Antibody substitutions and predicted binding to the toxin YoeB

The target is the toxin YoeB: MNIEFTPEGWEDYLWFQQNDKAGLKRINLLIKSIQREPFDGLGKPEPLKHNLSGFWSRRITGEHRLVYAVEDDEIRVVMCRYHY

The starting antibody Fv, with its heavy (HC) and light (LC) chains each numbered sequentially: VH: EVQLVESGGGLVQPGGSLRLSCAASGFTFSDYWMNWVRQAPGKGLEWVGEIDDKLSSHTTHYAESVKGRFTISRDDSKNSLYLQMNSLKTEDTAVYYCARGTNDISTDSDDVYYKAPWGQGTTVTVSS VL: DIVMTQTPLSLSVTPGQPASISCKSSQSLDTEYEVIFLNWVLQKPGQSPQRLIYEVSNRVSGVPDRFSGSGSGTDFTLKISRVEAEDVGVYYCMQDGDDITFGQGTKLEIK

Modelled complex:
């Protein structure tokens, strides 16, 4: 399954790369879990509602969430910093 | 099938230099952090250093025991990892393994990703 | 640097009996990210090392379910519920949170 980042999602990912290597490793593990089972697995997967309907979230930590969508053979990461 | 094959080991005198190579196949090499790990005769495993993937700009980190003497590099177009060893000491005598890191972003399958393979090793002997 | 201390350093086990290996870190391996980068590695005689367990308790594909890992903080355990002849070798705990450090190894033999 391919991985695509939105510009905001990519900026968030680069922040972890520069500032928090342990957080980056967590994000990478969550992405691997999504590739294996898009809607189950690590980080308490939850479907989002209202203006975020069609997206899912996984917990990075109390402050940060990984927000993504799954379309056919693609995972699209839209954010991985802060809470929505 | 994932393979890592080290080469370049040999006998060298203290103060000498050697360059080790590791040829990788069966996975997307540029997506993975890579490590060198060594094992002195009759001893346990010791991490030597790492080089990050392309996404992390191939940043390197070294164990204190080798810092300043060893340099890790990679050529993603050739699927190759290198260890340049200078100012060799008798305590550097070991089997040197290359090992694929985990926790990297990758499109590889779970079987390939979590396997985290090691090579067969190449022997470096530093002796007068 | 994080120091990893294994006990015992040597085990001799009758086939079919359980085995247990302890690993203690000099500082907590807990993270704020609900993941602990603690691994177990086996080096069989004459072979290169291979990973058995990642993230404390997850078996690598192909590792038999008689191997289990547990722990948190500074205290971690590898258990083999029924030791078999193929399990002989040296077991290392390893942390890879930032850099990598290994325990001293525990040699497992069949008696």
């Amino acid at each position: 399954m391919n991985i695509e980042f939105t510009p905001e999602g990519w900026e968030d990912y680069l922040w972890f790369q520069q500032n928090d290597k342990a957080g980056l490793k967590r994000i990478n593990l969550l992405i691997k879990s999504i590739q294996r089972e898009p809607f189950d697995g690590l980080g308490k997967p939850e479907p989002l509602k209202h203006n975020l309907s069609g997206f899912w979230s996984r917990r990075i930590t109390g402050e940060h969430r990984l927000v993504y969508a799954v379309e056919d053979d693609e995972i699209r990461v839209v954010m991985c910093r802060y809470h929505y | 099938e994932v393979q890592l094959v080290e080469s370049g080991g040999g006998l060298v005198q203290p103060g000498g230099s050697l360059r080790l190579s590791c040829a990788a196949s069966g996975f997307t090499f540029s997506d993975y952090w890579m490590n060198w790990v060594r094992q002195a005769p009759g001893k346990g495993l010791e991490w030597v250093g790492e080089i990050d993937d392309k996404l992390s700009s191939h940043t390197t980190h070294y164990a204190e025991s080798v810092k300043g003497r060893f340099t890790i590099s990679r050529d993603d177009s050739k699927n190759s990892l290198y260890l340049q060893m200078n100012s060799l000491k008798t305590e550097d005598t070991a089997v040197y393994y290359c090992a694929r890191g985990t926790n990297d972003i990758s499109t590889d399958s779970d079987d390939v990703y979590y396997k985290a393979p090691w090579g067969q090793g190449t022997t470096v002997t530093v002796s007068s | 640097d994080i120091v990893m201390t294994q006990t015992p350093l040597s085990l001799s086990v009758t086939p079919g009996q359980p085995a247990s290996i302890s690993c203690k870190s000099s500082q907590s391996l807990d993270t704020e990210y609900e993941v602990i980068f603690l691994n177990w590695v086996l080096q069989k005689p004459g072979q290169s090392p291979q990973r058995l367990i990642y993230e404390v308790s997850n078996r690598v594909s192909g590792v038999p379910d008689r191997f289990s890992g547990s722990g948190s903080g500074t205290d971690f355990t590898l258990k083999i519920s029924r030791v078999e002849a193929e399990d002989v070798g040296v077991y290392y705990c390893m942390q890879d949170g930032d850099d990598i450090t290994f325990g001293q190894g525990t040699k497992l033999e069949i008696k």

Nothing here has been measured in an experiment; a model predicts every structure and outcome.

1. The substitution LC aspartate 98 to tyrosine scores below the starting design. In CDR-L3, Asp98 forms a salt bridge with target Lys21, which a bulky, neutral ring cannot do. Losing the charge pair is a plausible cause, but the model cannot place the variant reliably, so its contacts are unknown. The start remains the running best.

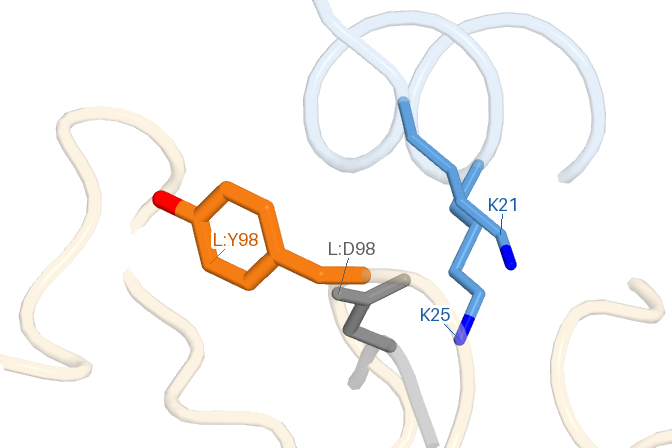
LC aspartate 98 to tyrosine, with the old side chain in gray, the new one in orange, and target Lys21 and Lys25 in blue. In every panel, a dashed line is a polar contact in that particular model; a bond that most other predictions lack is treated as absent in the text.

2. Together, HC serine 56 to arginine and LC glutamate 34 to aspartate give a poorer predicted binder, and neither is kept. HC Ser56 in CDR-H2 only grazes target Gln17, while LC Glu34 in CDR-L1 forms salt bridges with target Arg26 and Arg59. One substitution adds bulk and positive charge, and the other shortens an acid. The resulting structure is uncertain, and this round cannot separate their effects.

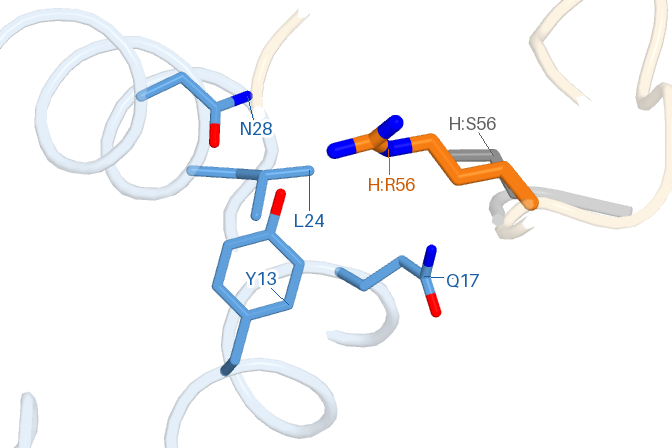
HC serine 56 to arginine, overlaid on the earlier design's pose, with target Tyr13, Gln17, Leu24 and Asn28.

3. With HC isoleucine 105 to leucine and HC aspartate 110 to glutamate, the design is less likely to bind, by the model. Both sit in CDR-H3, where Ile105 rests against target Phe5, Tyr13 and Ile31, and Asp110 pairs with target Arg36. The substitutions preserve hydrophobicity and charge, so branching or length may matter, but no dependable structure shows where. Both are dropped.

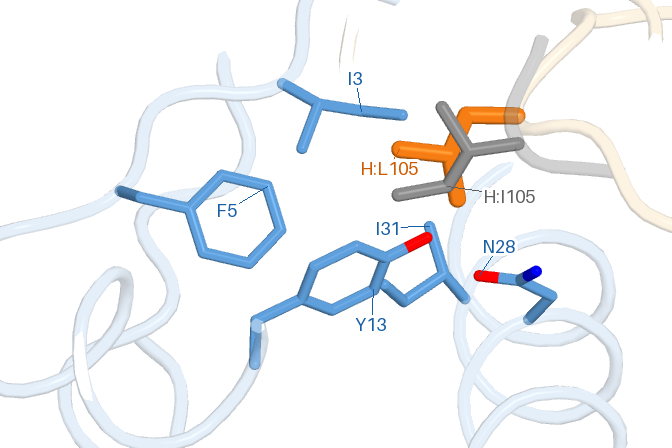
HC isoleucine 105 to leucine, with target Ile3, Phe5, Tyr13, Asn28 and Ile31.

4. Changing LC isoleucine 36 to phenylalanine makes a poorer predicted binder than the start, which stays the running best. This CDR-L1 residue has no lasting contact with the target, and the variant's placement is unresolved. Contacts do not explain the result, although a larger ring might disturb the loop.

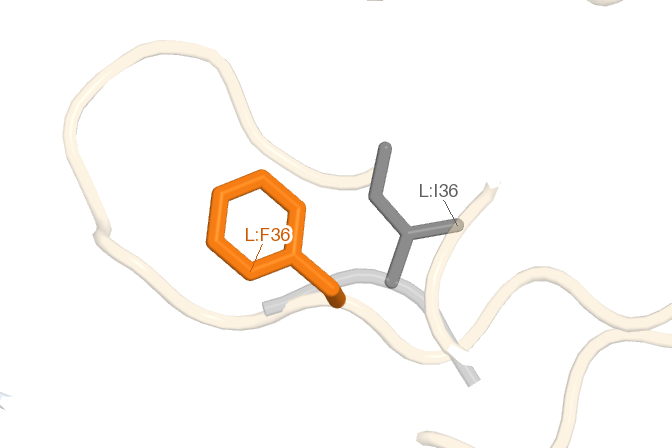
LC isoleucine 36 to phenylalanine, with no target residue near enough to draw.

5. HC serine 56 to leucine scores above the start and becomes the running best. Where serine only brushes target Gln17, leucine lies against both Tyr13 and Gln17. Elsewhere, HC Thr59 gains a hydrogen bond to target Gln17, and HC Ile105 loses contact with target Phe5. The larger side chain probably helps by covering helix surface that serine leaves exposed.

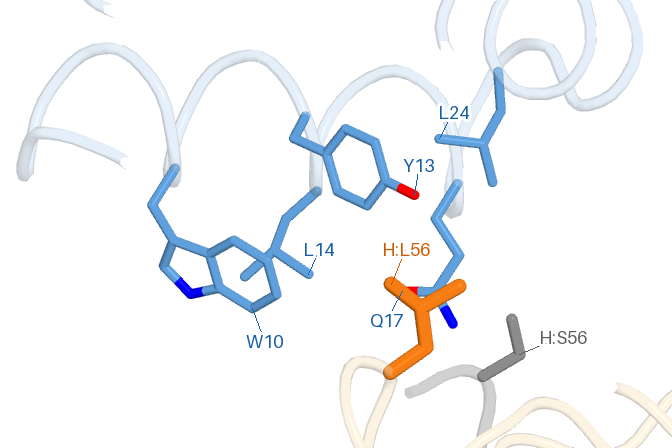
HC serine 56 to leucine, with target Trp10, Tyr13, Leu14, Gln17 and Leu24.

6. Combining HC aspartate 104 to glycine with LC glutamate 32 to glycine yields a better predicted binder, and both carry forward. HC position 104 skims target Asn28 and Lys32 before and after. LC position 32 trades packing against target Thr61 for light contact with Ile60 and Thr61. HC Ile105 regains target Phe5 and LC Glu34 settles against target Arg59, while HC Asn103 leaves target Lys25. Glycine's flexibility may let neighbors fit better, but neither substitution can be credited alone.

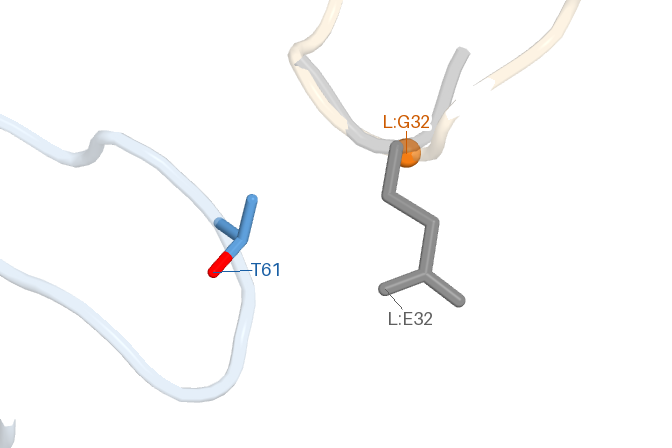
LC glutamate 32 to glycine, with target Thr61.

7. LC glycine 97 to lysine scores about level with the running best and is not kept. In CDR-L3, a backbone hydrogen bond to target Lys25 gives way to glancing contacts with target Lys21, Ala22 and Lys25. The long side chain finds no firm partner, and gains and losses elsewhere appear to cancel.

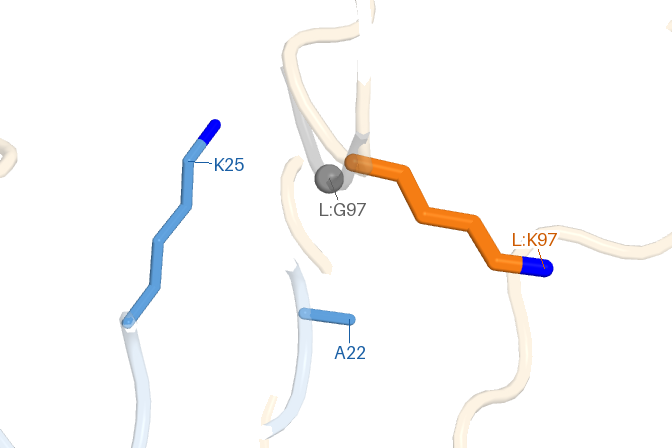
LC glycine 97 to lysine, with target Ala22 and Lys25.

8. After HC leucine 56 to histidine, the design is about as likely to bind, by the model. Histidine preserves the packing against target Tyr13 and Gln17 and adds a hydrogen bond to Tyr13. However, HC Asp52 loses its links to target Gln17 and Lys21, and HC His61 its hydrogen bond to that lysine, perhaps offsetting the gain. Leucine stays.

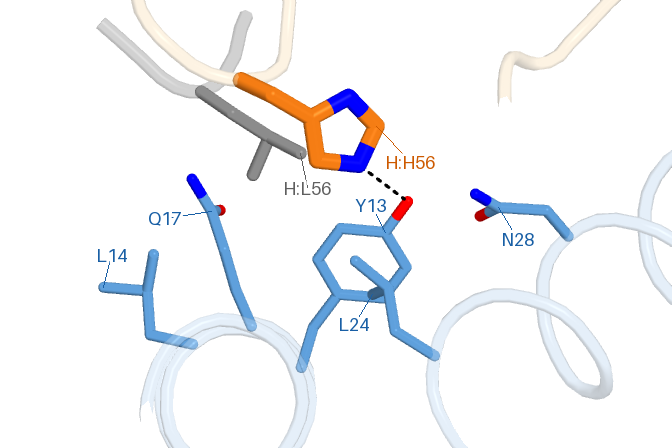
HC leucine 56 to histidine, with target Tyr13, Leu14, Gln17, Leu24 and Asn28.

9. HC leucine 56 to glutamine gives a comparable predicted binder, so leucine is retained. Glutamine also lies against target Tyr13 and Gln17 and hydrogen bonds to Tyr13, though the backbone bond to Gln17 goes. Leucine, histidine and glutamine all cover the same patch, suggesting that filling this space matters more than polarity.

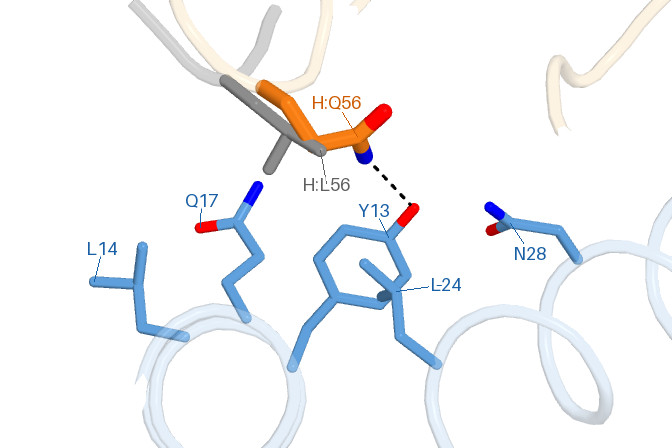
HC leucine 56 to glutamine, with target Tyr13, Leu14, Gln17, Leu24 and Asn28.

10. HC asparagine 103 to glycine makes the design more likely to bind, by the model, and sets a new running best. A hydrogen bond to target Lys32 is replaced by a backbone bond to target Asn28. Further along CDR-H3, Ser106 and Asp108 gain backbone hydrogen bonds to target Lys32 and Arg36, respectively. HC Leu55 takes over contact with target Phe5 from HC Ile105, while HC Leu56 and LC Gly97 lose backbone bonds. Removing the side chain may let the loop sit more comfortably along the target helix.

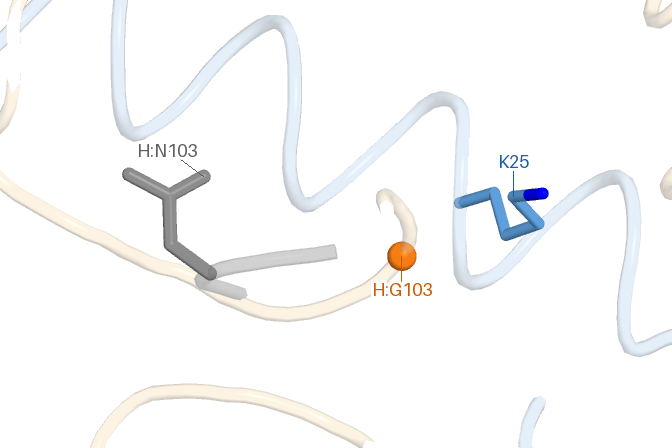
HC asparagine 103 to glycine, with the old binder overlaid on the new pose beside target Lys25.

11. Changing HC tyrosine 113 to phenylalanine leaves predicted binding about the same. Either ring in this CDR-H3 position leans on target Lys32, so the hydroxyl seems dispensable. The running best keeps tyrosine.

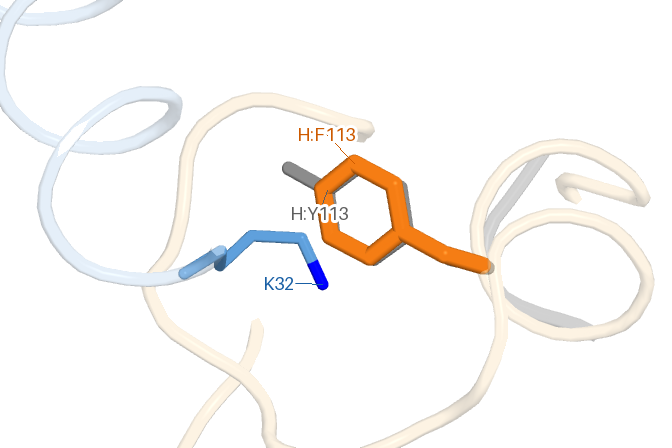
HC tyrosine 113 to phenylalanine, with target Lys32.

12. HC serine 109 to aspartate scores on a par with the running best and is set aside. Serine, in CDR-H3, makes only marginal contact with target Arg36, and aspartate holds no steady contact at all. An opposite charge nearby does not guarantee a salt bridge.

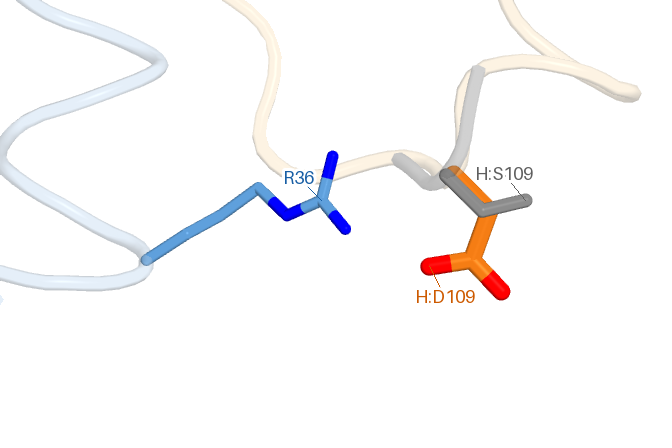
HC serine 109 to aspartate, with target Arg36.

13. With HC serine 106 to tryptophan, the design is neither a better nor a poorer predicted binder. Tryptophan keeps the backbone bond to target Lys32 and adds packing against Leu29 and Lys32. Meanwhile, HC Tyr113 loses contact with target Lys32, HC Asp108 its backbone bond to target Arg36, and LC Val35 its packing against target Arg26. The large ring seems to exchange old contacts for new ones, and serine stays.

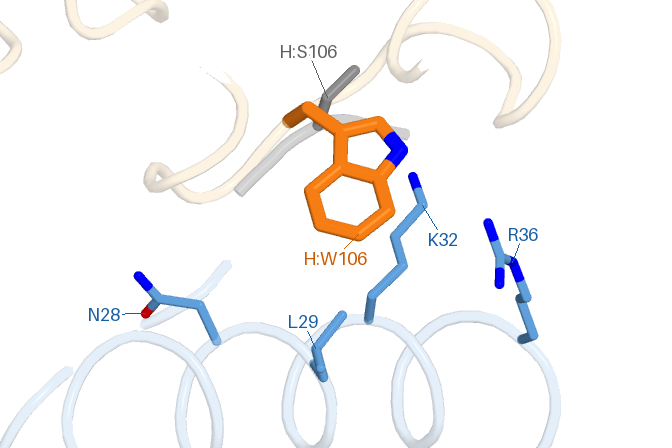
HC serine 106 to tryptophan, with target Asn28, Leu29, Lys32 and Arg36.

14. The pair HC glutamate 50 to lysine and LC tyrosine 33 to glutamine scores far below the running best and is discarded. Reversing the charge in CDR-H2 removes a salt bridge to target Lys21. That lysine also loses HC Trp33 and Asp52, though it gains LC Asp98. In CDR-L1, Tyr33 nestles among target Asp20, Ala22, Gly23, Arg26, Ile60 and Thr61, with hydrogen bonds to Asp20 and, through backbone, Arg26. Glutamine retains only the Ala22 contact. Either loss could be costly, and their shares are unknown.

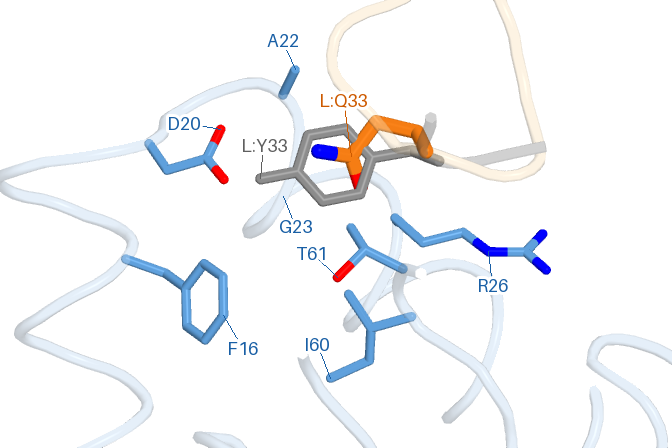
LC tyrosine 33 to glutamine, with target Phe16, Asp20, Ala22, Gly23, Arg26, Ile60 and Thr61.

15. LC phenylalanine 37 to leucine leaves the design less likely to bind, by the model. The CDR-L1 ring spans target Ala22, Lys25 and Leu29 on successive helical turns, whereas leucine reaches only Lys25. Hydrophobicity alone appears insufficient without the ring's breadth, and phenylalanine is retained.

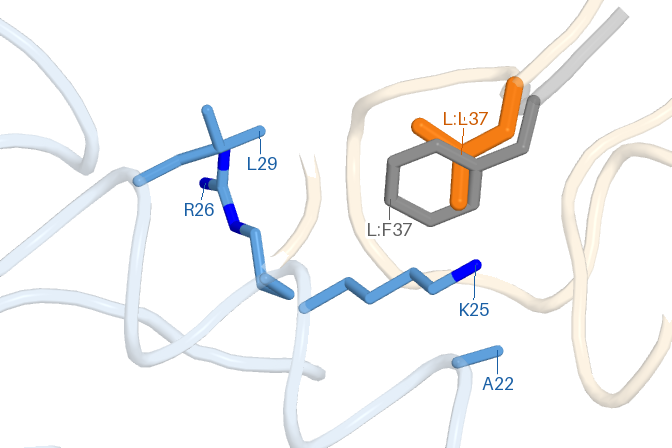
LC phenylalanine 37 to leucine, with target Ala22, Lys25, Arg26 and Leu29.

16. On its own, LC glutamate 34 to aspartate scores about the same as the running best, which keeps glutamate. The shorter acid gives up packing against target Arg59 but preserves the salt bridges to Arg26 and Arg59. This points toward HC Arg56 as the liability in round 2, though only tentatively, because the surrounding design differs.

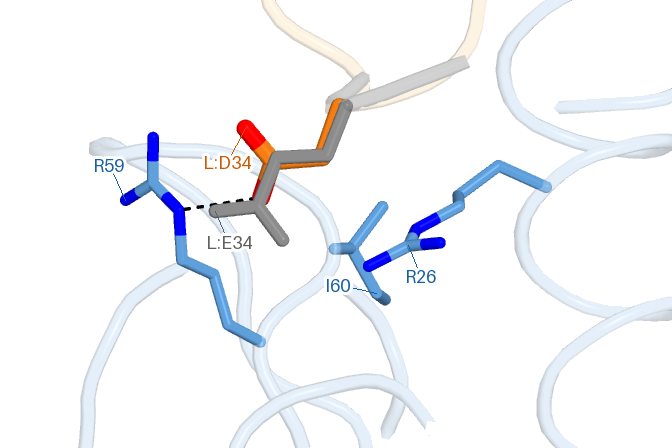
LC glutamate 34 to aspartate, with target Arg26, Arg59 and Ile60.

The best design overall comes from round 10 and is a far better predicted binder than the start, with a confidently modelled interface. It carries HC serine 56 to leucine, HC asparagine 103 to glycine, HC aspartate 104 to glycine and LC glutamate 32 to glycine.

Its sequence: VH: EVQLVESGGGLVQPGGSLRLSCAASGFTFSDYWMNWVRQAPGKGLEWVGEIDDKLLSHTTHYAESVKGRFTISRDDSKNSLYLQMNSLKTEDTAVYYCARGTGGISTDSDDVYYKAPWGQGTTVTVSS VL: DIVMTQTPLSLSVTPGQPASISCKSSQSLDTGYEVIFLNWVLQKPGQSPQRLIYEVSNRVSGVPDRFSGSGSGTDFTLKISRVEAEDVGVYYCMQDGDDITFGQGTKLEIK

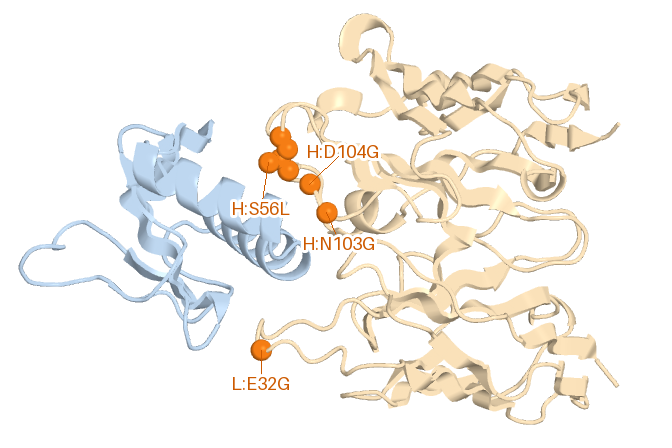
The whole final complex, with the target in pale blue, the binder in pale orange and side chains that differ from the start as orange spheres.

Against YoeB, the predictions favor acids facing the target's basic residues: HC Glu50 and Asp52 at target Lys21, LC Asp96 at target Lys25, HC Asp110 at target Arg36, and either acid at LC position 34 for target Arg26 and Arg59. They also favor broad rings at LC Tyr33 and Phe37, although only Phe37 is tested alone. HC Trp33, Leu55 and Ile105 supply further modelled packing, as does tyrosine or phenylalanine at HC position 113.

HC position 56 does best with a medium-sized side chain covering target Tyr13 and Gln17. Glycine is favored at HC position 103 and, as a pair, at HC position 104 and LC position 32.

The predictions argue against replacing LC Phe37 with leucine, or placing phenylalanine at LC position 36 or tyrosine at LC position 98. Paired substitutions also caution against positive charge at HC positions 50 and 56, losing the ring at LC position 33, and reshaping HC Ile105 and Asp110. Extra bulk or charge at HC positions 106 and 109 or LC position 97 brings no predicted benefit.